The target is the EVE domain-containing protein from Gammaproteobacteria; the sequence shown may be one domain of it.

Target sequence: MNYWIFQCKKEKYDISSSEVLFSGMTGWWKANQYRSDMSVGDVVFFWLAGDAHYRGIYGRGEITSKPYQWQSESKKGYSVDVICSRRLDQPILATDVKSVRDLANIQILNMPMGSNFLLSKSEGLILEELFANRVKEQDHER

Starting binder sequence: SEEEEAELAADLLDQAERLQKVLDDIKAGKATPIKRISGINLLKYLIGKAKNPEIKARLESIKREMEEVHAEIEAAQ

In silico complex, binder last:
């Protein structure tokens, strides 16, 4: 089982909106050069690129399909299907991620080009814990 | 820029084809309720971003039909 960050840009797909990303929703994402490492059940953290005010993780999900070819009139490439298992009310900002020593050098923080970022096993487990703690904090504040 | 607008148009046309397939799957009885809702929500979002009137009209047509089929399925249950 692998851990991923899937990144989108606010101007293309603004996951800061709960209308766009919500718990239980299904969708598809680009699965480019790293697709041979993608499997059903892999964990995905949904990342919004951009300004420090909102840059970060807005949800967690899972890959629900094998990589498949998609071709339209305008585009050709590979995709995977995903489900969002949990949306965050408040995101884990990139600055929060950077403050965790073992996450401070993950690729997306320093070289944020591309849509799919494979995490090491330890990075994935630490992000899972950070996400779970964020969920607990938000549930208590309700 | 012209490059940004062309990329937006290409992206929206691709999304329209993907959402047409979702609509086809709904009509064939192959889509879950959440897949129907996810598709309709995405269509609302993409229509708001569309600048090209032909692309916008295509997305609106898909959304109208998806909403109609969704409503028919919900009423039958």
């Amino acid at each position: 089982m692998n851990y991923w960050i899937f990144q989108c840009k606010k101007e293309k797909y603004d996951i800061s909106s709960s209308e766009v990303l919500f718990s239980g929703m299904t969708g598809w994402w680009k699965a480019n050069q790293y697709r041979s490492d993608m499997s059903v059940g892999d964990v995905v953290f949904f990342w919004l690129a951009g300004d420090a005010h909102y840059r970060g993780i807005y949800g967690r999900g899972e890959i629900t399909s094998k990589p498949y070819q998609w071709q339209s009139e305008s585009k050709k490439g590979y995709s995977v299907d995903v489900i969002c298992s949990r949306r965050l009310d408040q995101p884990i900002l990139a600055t929060d991620v950077k403050s965790v020593r073992d996450l401070a050098n993950i690729q997306i923080l320093n070289m944020p080009m591309g849509s799919n970022f494979l995490l090491s096993k330890s990075e994935g487990l630490i992000l899972e814990e950070l996400f779970a703690n964020r969920v607990k904090e938000q549930d208590h504040e309700r | 820029s012209e490059e940004e607008e062309a990329e937006l148009a290409a992206d929206l046309l691709d999304q329209a084809e993907r959402l047409q397939k979702v609509l086809d799957d709904i009509k064939a009885g192959k889509a879950t309720p959440i897949k129907r809702i996810s598709g309709i929500n995405l269509l609302k979002y993409l229509i708001g971003k569309a600048k090209n009137p032909e692309i916008k009209a295509r997305l609106e047509s898909i959304k109208r039909e998806m909403e109609e089929v969704h409503a028919e399925i919900e009423a039958a249950q």

Every structure and every outcome here is computed, not measured, so real binding may turn out differently.

## Step 1: Glu17Tyr

Glu17 lies in the binder's first helix. It sits against the target's Ser72, and its side chain hydrogen-bonds to the backbone of the target's Glu73, even though the two acids bring like charges close together. The change puts a large aromatic ring here.

Glu17Tyr ranks far worse than the starting design, which remains the running best. The model finds no reliable placement for the complex, so there are no new contacts to read. A likely reason is that tyrosine is bulkier and lacks the carboxylate that glutamate uses here.

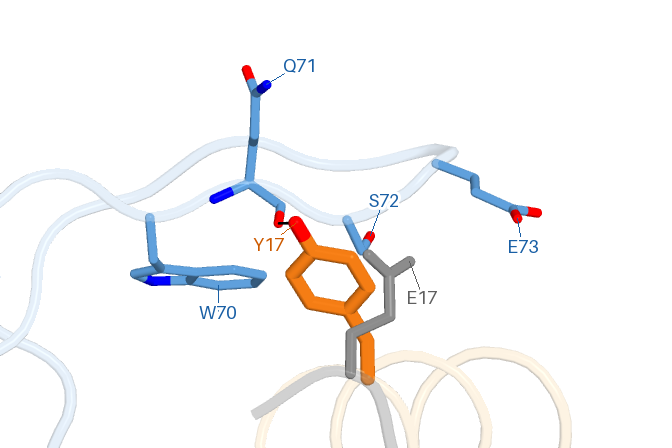
Close-up of Glu17Tyr, with the old side chain in gray, the new one in orange and the target's Trp70, Gln71, Ser72 and Glu73 in blue. Dashes in these pictures mark polar contacts in a single prediction; some don't hold up in repeat predictions, and the text doesn't count them.

## Step 2: Tyr45Ile

Tyr45, in the binder's second helix, rests against the target's Tyr13, Asp14 and Val20. Its side chain also hydrogen-bonds to the backbone of Asp14. Isoleucine is greasy too, but has neither ring nor hydroxyl.

The change is predicted to destabilize the complex strongly, and the running best stays as it was. Ile45 keeps only Val20. Nearby, the binder's Asn41 gains a side-chain hydrogen bond to the backbone of the target's Glu19, and Lys49 moves against Glu11, but these gains don't make up the difference. The loss probably reflects the missing ring and hydroxyl.

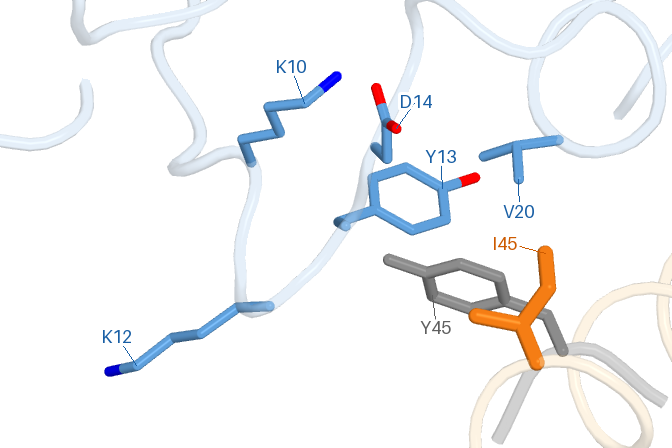
Close-up of Tyr45Ile, with the target's Lys10, Lys12, Tyr13, Asp14 and Val20.

## Step 3: Glu17Asp

This step returns to Glu17, which touches the target's Ser72 and hydrogen-bonds to the backbone of Glu73. Aspartate keeps the negative charge on a shorter side chain.

Glu17Asp ranks worse, a plain loss rather than a large one, and isn't carried forward. Asp17 still meets Ser72 but no longer bonds to the Glu73 backbone. Elsewhere, the binder's Gln15 gains contact with the target's Trp28, while Leu42 loses Tyr13. The shorter side chain may simply not reach far enough.

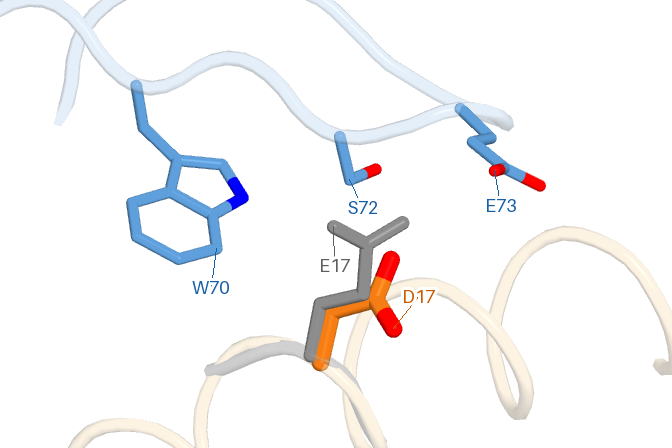
Close-up of Glu17Asp, with the target's Trp70, Ser72 and Glu73.

## Step 4: Arg18Leu

Arg18, also in the first helix, lies against two target tryptophans, Trp28 and Trp70, and hydrogen-bonds to Ser79. Leucine could still offer a greasy surface to the aromatic rings, but no charge and no hydrogen bond.

The change is predicted to diminish binding greatly, so the running best is unchanged. No trustworthy arrangement of the complex emerges. Grease alone seems a poor substitute for arginine, perhaps because the polar bond to Ser79 goes unreplaced.

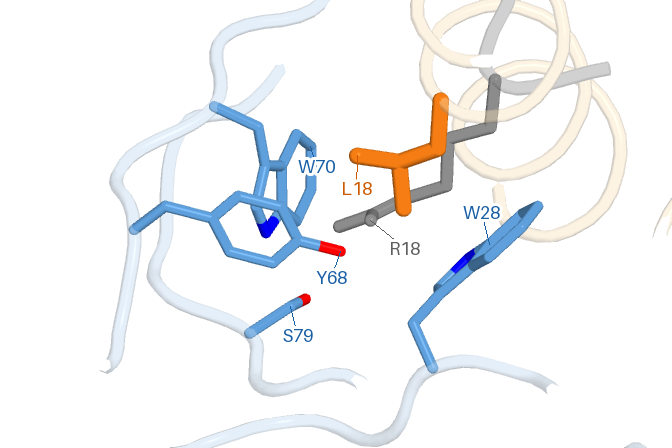
Close-up of Arg18Leu, with the target's Trp28, Tyr68, Trp70 and Ser79.

## Step 5: Val69Ala

Val69 is in the binder's third helix and has no steady contact with the target. Alanine trims the side chain.

Val69Ala ranks better and becomes the running best. Ala69 has no steady target contact either, so the interface contacts don't explain the gain. An effect within the binder itself is possible, but nothing here shows it.

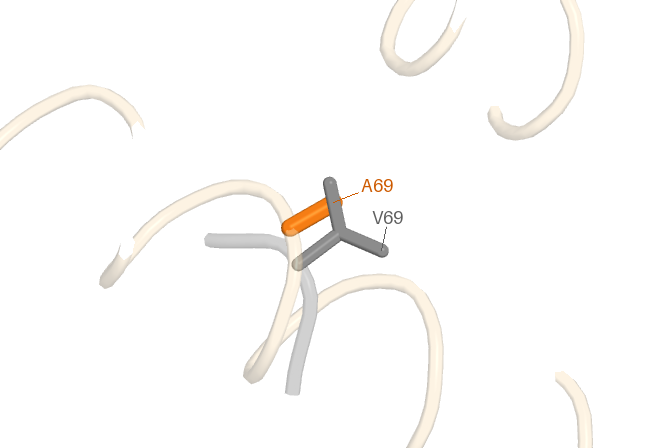
Close-up of Val69Ala, where no target residue is close enough to be drawn.

## Step 6: Asn41Ile

Asn41, in the second helix, sits against the target's Phe22. The change replaces a polar side chain with a greasy, branched one.

The result is level with the running best, which stays in place without the change. Ile41 still meets Phe22, while two binder neighbors each lose a contact: Val22 with the target's Trp28, and Tyr45 with Asp14. A greasier partner for Phe22 may be offset by those losses.

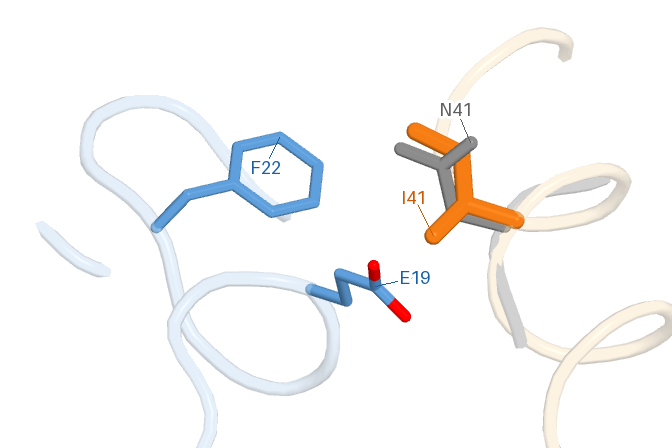
Close-up of Asn41Ile, with the target's Glu19 and Phe22.

## Step 7: Ile34Ala

Ile34, near the start of the second helix, presses against the target's Gly24 and Met25. Alanine is also nonpolar, but much smaller.

Ile34Ala ranks far worse and is dropped. Ala34 has only marginal contact with Gly24 and Thr26. The likely cause is lost bulk: alanine is too small to fill the space isoleucine occupied.

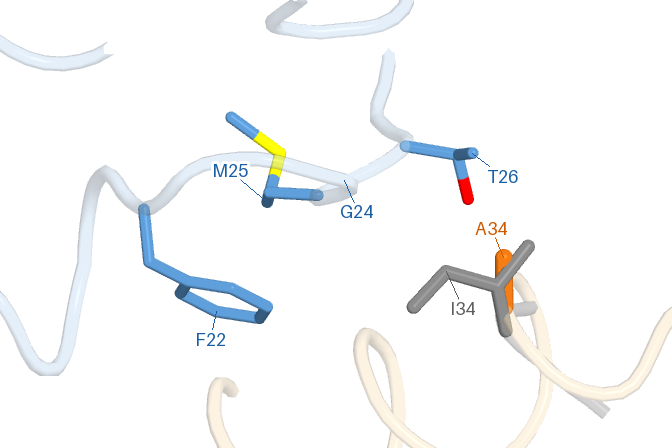
Close-up of Ile34Ala, with the target's Phe22, Gly24, Met25 and Thr26.

## Step 8: Arg18Lys

Arg18 comes up again, with its contacts to the target's Trp28 and Trp70 and its hydrogen bond to Ser79. Lysine keeps the positive charge but loses arginine's broad, flat end group.

This change is predicted to destabilize the complex by a wide margin, and the running best holds. The binder is modelled in a different pose, where Lys18 forms a salt bridge with the target's Asp139 but lies near the like-charged Arg86 and Arg142. Positive charge alone therefore doesn't appear to be enough at this position.

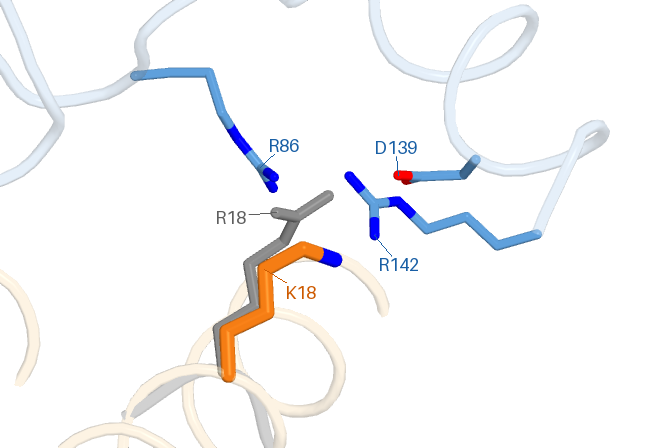
Close-up of Arg18Lys, with the old binder laid onto the new pose and the target's Arg86, Asp139 and Arg142 shown.

## Step 9: Glu7Tyr and Glu17Asp

Two first-helix changes come together. Glu7 rests against the target's Lys12 and forms salt bridges with Lys12 and Lys75; tyrosine removes that charge. Glu17, which touches Ser72 and bonds to the Glu73 backbone, becomes the shorter aspartate.

The pair ranks far worse than the running best, which is kept. The model gives no dependable pose. Glu17Asp alone ranked worse in Step 3, though against the earlier background, so it may contribute. Losing a negative charge beside two lysines may add to the harm, but Glu7Tyr is not tested alone.

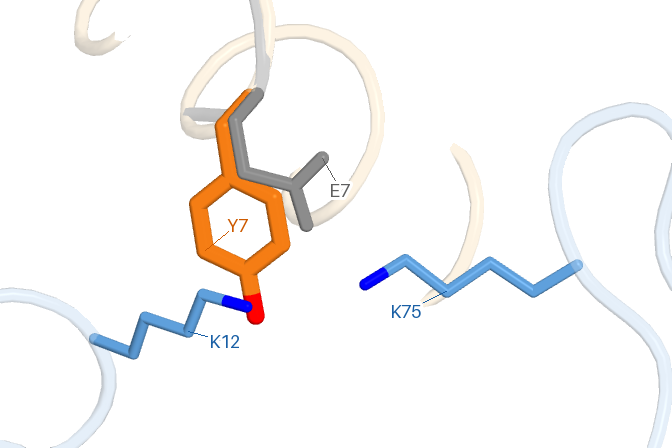
Close-up of Glu7Tyr, laid onto the earlier design's pose, with the target's Lys12 and Lys75.

## Step 10: Asp14Glu and Ile34Val

Asp14, in the first helix, hydrogen-bonds to the target's Trp70 and Ser72, lies against Ser72 and Lys75, and makes a backbone hydrogen bond to Ser74. Glutamate is longer with the same charge. In the second helix, Ile34, set against Gly24 and Met25, becomes the slightly smaller valine.

Together the changes are predicted to diminish binding greatly, and neither is carried forward. Glu14 forms a salt bridge with Lys75 but gives up its bonds to Trp70, Ser72 and Ser74. Val34 touches Met25 and Thr26. Other binder contacts also go, including Glu7's salt bridge with Lys75. The extra length at position 14 may misplace the acid, but the two effects can't be separated.

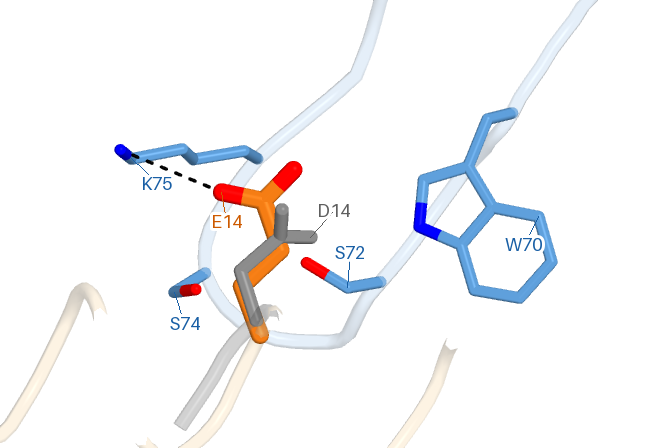
Close-up of Asp14Glu, with the target's Trp70, Ser72, Ser74 and Lys75.

## Step 11: Gln15Lys and Ile34Leu

Gln15, in the first helix, hydrogen-bonds to the target's Trp28; lysine is longer and positively charged. Ile34, against Gly24 and Met25, becomes leucine, which has the same number of atoms in a different shape.

The pair is predicted to boost binding, and both changes enter the running best. Lys15 hydrogen-bonds to the backbone of the target's Lys12 and lies against Trp28, while Leu34 keeps Gly24. Some contacts disappear, among them Glu7's salt bridge with Lys75 and Asp14's backbone bond to Ser74. Lysine's longer reach may help, but the gain can't be assigned to either change.

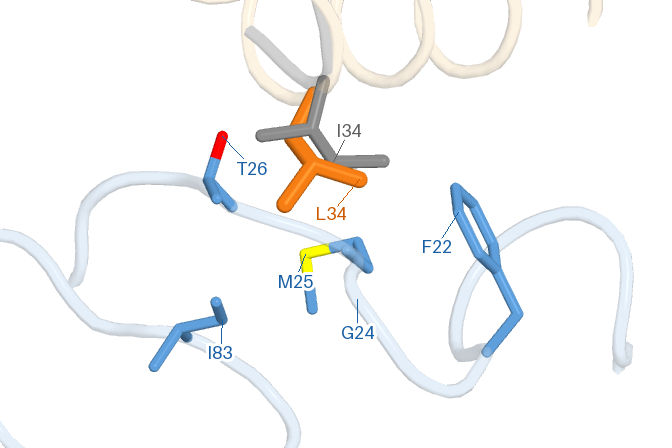
Close-up of Ile34Leu, with the target's Phe22, Gly24, Met25, Thr26 and Ile83.

## Step 12: Asp11Trp and Glu17Arg

Asp11, in the first helix, sits against the target's Lys12 and forms a salt bridge with Lys75. Tryptophan is neutral and far larger. Glu17 now touches Trp70 as well as Ser72, and still bonds to the Glu73 backbone; arginine reverses its charge.

This pair ranks far worse, leaving the running best untouched. No believable pose results. Both changes remove negative charge from a surface with lysines nearby, which may be part of the cause, though neither is isolated.

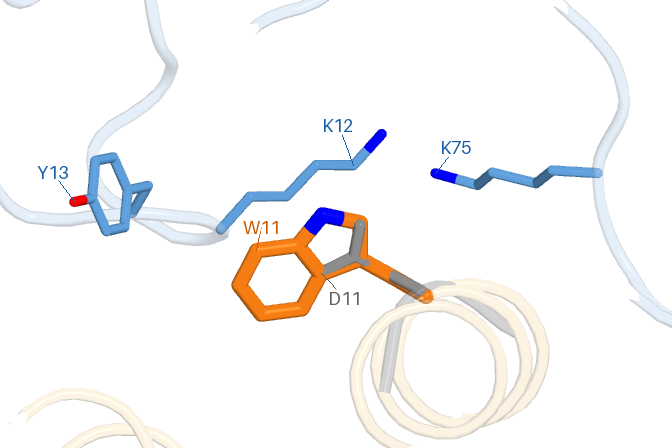
Close-up of Asp11Trp, laid onto the earlier design's pose, with the target's Lys12, Tyr13 and Lys75.

## Step 13: Leu42Gln

Leu42, in the second helix, lies against the target's Tyr13 and Trp28. Glutamine is similar in size but polar.

Leu42Gln is predicted to destabilize the complex strongly and is set aside. Gln42 keeps Trp28, gains Met25 and loses Tyr13. Nearby, Ser38 gains a hydrogen bond to the target's Thr26, while Tyr45 loses Asp14 and Lys49 loses Lys12. A polar group probably fits poorly between aromatic neighbors.

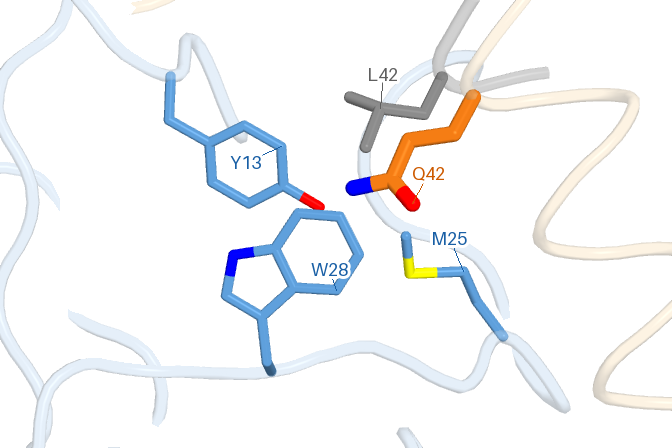
Close-up of Leu42Gln, with the target's Tyr13, Met25 and Trp28.

## Step 14: Glu17Lys

Glu17 still touches the target's Trp70 and Ser72 and bonds to the backbone of Glu73. Lysine reverses the charge, which on paper should suit the nearby Glu73 side chain.

The change ranks worse, by a plain margin, and the running best keeps its glutamate. Lys17 stays against Trp70 and Ser72 but loses the bond to the Glu73 backbone; the binder's Lys49 also loses contact with Lys12. That lost bond seems to matter more than relief from the like charges.

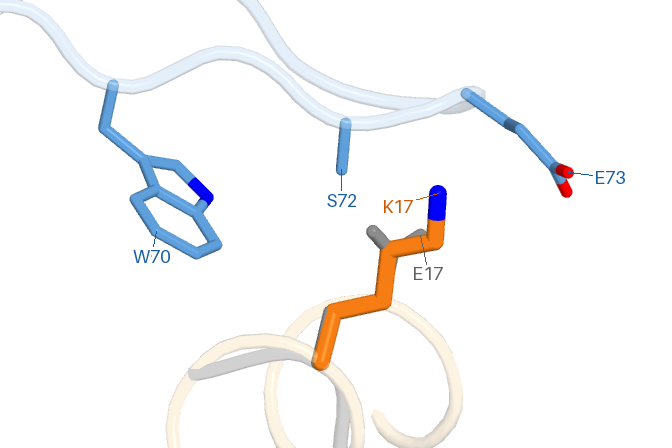
Close-up of Glu17Lys, with the target's Trp70, Ser72 and Glu73.

## Step 15: Leu42Phe

Leu42 sits against Tyr13 and Trp28 of the target. Phenylalanine stays greasy but is larger and aromatic.

Despite that similarity, it ranks far worse and is not kept. Phe42 touches the same two residues, but its neighbors shift: Asp14 trades its bond to Trp70 for contacts with Ser74 and Lys75, Arg18 gains a bond to Tyr68, and Ala10 and Asp11 lose their bonds to Ser74 and Lys75. The larger ring may crowd this spot, though the contacts alone don't settle it.

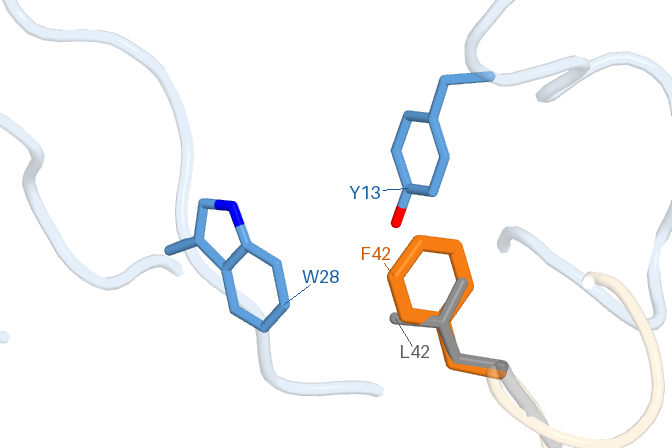
Close-up of Leu42Phe, with the target's Tyr13 and Trp28.

## Step 16: Lys15Arg and Lys49Leu

Lys15 bonds to the backbone of the target's Lys12 and lies against Trp28; arginine keeps the charge. Lys49, in the second helix, bonds to the backbone of Glu11 and touches Lys12; leucine removes both charge and hydrogen bonding.

The pair performs about the same as the running best, which is retained. Arg15 keeps the Lys12 backbone bond but touches Tyr13 instead of Trp28. Leu49 keeps only Lys12. Asp14 regains its backbone bond to Ser74, and Ile37 meets Phe22. Gains and losses may cancel, but the pair doesn't show how.

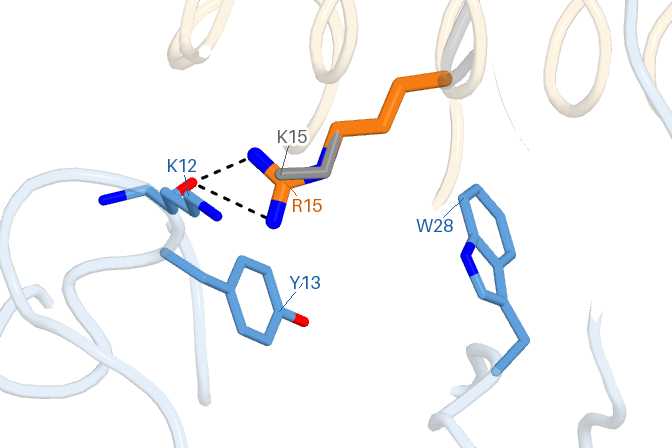
Close-up of Lys15Arg, with the target's Lys12, Tyr13 and Trp28.

## Step 17: Lys35Gly

Lys35, in the second helix, only grazes the target's Thr26. Glycine removes the whole side chain.

The change is predicted to diminish binding greatly, and lysine stays. Gly35 still grazes Thr26, but Lys15 loses its bond to the Lys12 backbone and Tyr45 loses Tyr13. Since little direct contact was at stake, the likelier cause is glycine's flexibility loosening the helix.

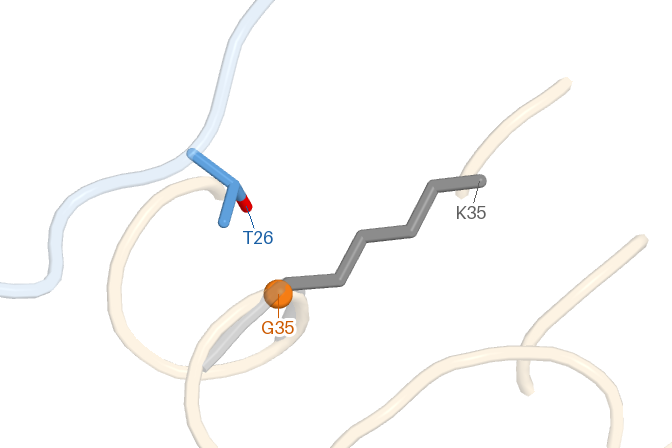
Close-up of Lys35Gly, with the target's Thr26.

## Step 18: Asn41Ile

Asn41Ile returns, this time with Lys15 and Leu34 already in the binder. Asn41 again rests against the target's Phe22.

Here it ranks better and joins the running best. Ile41 keeps Phe22, and the binder's Ser38 gains contact with Met25 and a hydrogen bond to Thr26, while Tyr45 loses Asp14 and Lys49 loses Lys12. A greasy side chain suits Phe22, but the level result in Step 6 suggests that the benefit depends on the surrounding residues.

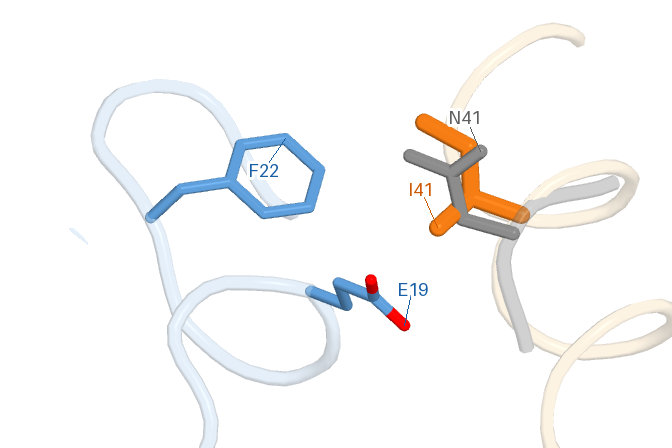
Close-up of Asn41Ile, with the target's Glu19 and Phe22.

## The overall best

The running best after Step 18 is the best design overall, and it ranks far better than the start. It carries Gln15Lys, Ile34Leu, Asn41Ile and Val69Ala.

Final binder sequence: SEEEEAELAADLLDKAERLQKVLDDIKAGKATPLKRISGIILLKYLIGKAKNPEIKARLESIKREMEEAHAEIEAAQ

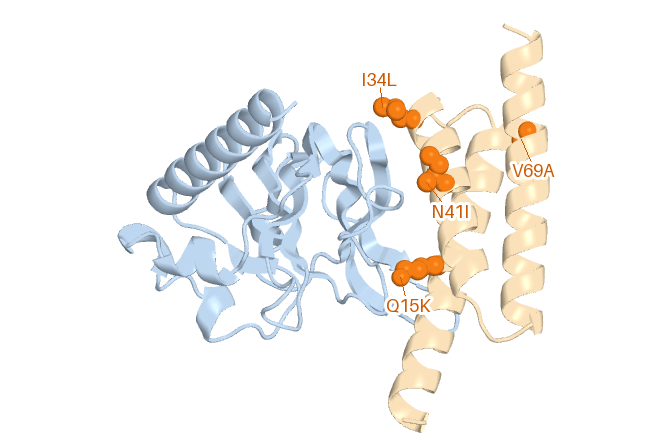
The whole final complex, with the target in pale blue, the binder in pale orange and the side chains that differ from the start as orange spheres.

## What this target wants from a binder

The predictions favor a first helix that is polar and precisely matched. Position 18 wants arginine, set between Trp28 and Trp70 and bonded to Ser79; neither leucine nor lysine replaces it. Position 17 wants glutamate, long enough to bond to the Glu73 backbone. Acids at 7, 11 and 14 suit the target's Lys12 and Lys75, though their replacements were tried only in pairs. A long, positively charged residue at 15 looks favorable, with the same doubt.

The second helix needs well-sized greasy and aromatic side chains. Leucine fits position 42, where both a polar and a larger residue fail in the predictions. Tyrosine at 45 supplies a ring and a hydrogen bond. Position 34 needs more bulk than alanine; leucine appears in the best design, but its own share is unproven. Isoleucine at 41 can help against Phe22, depending on its surroundings.

What to avoid, on these predictions, is glycine within the second helix, lost negative charge near the lysines, and the assumption that a similar residue will do. Contacts aren't the whole story either: alanine at 69 helps without touching the target.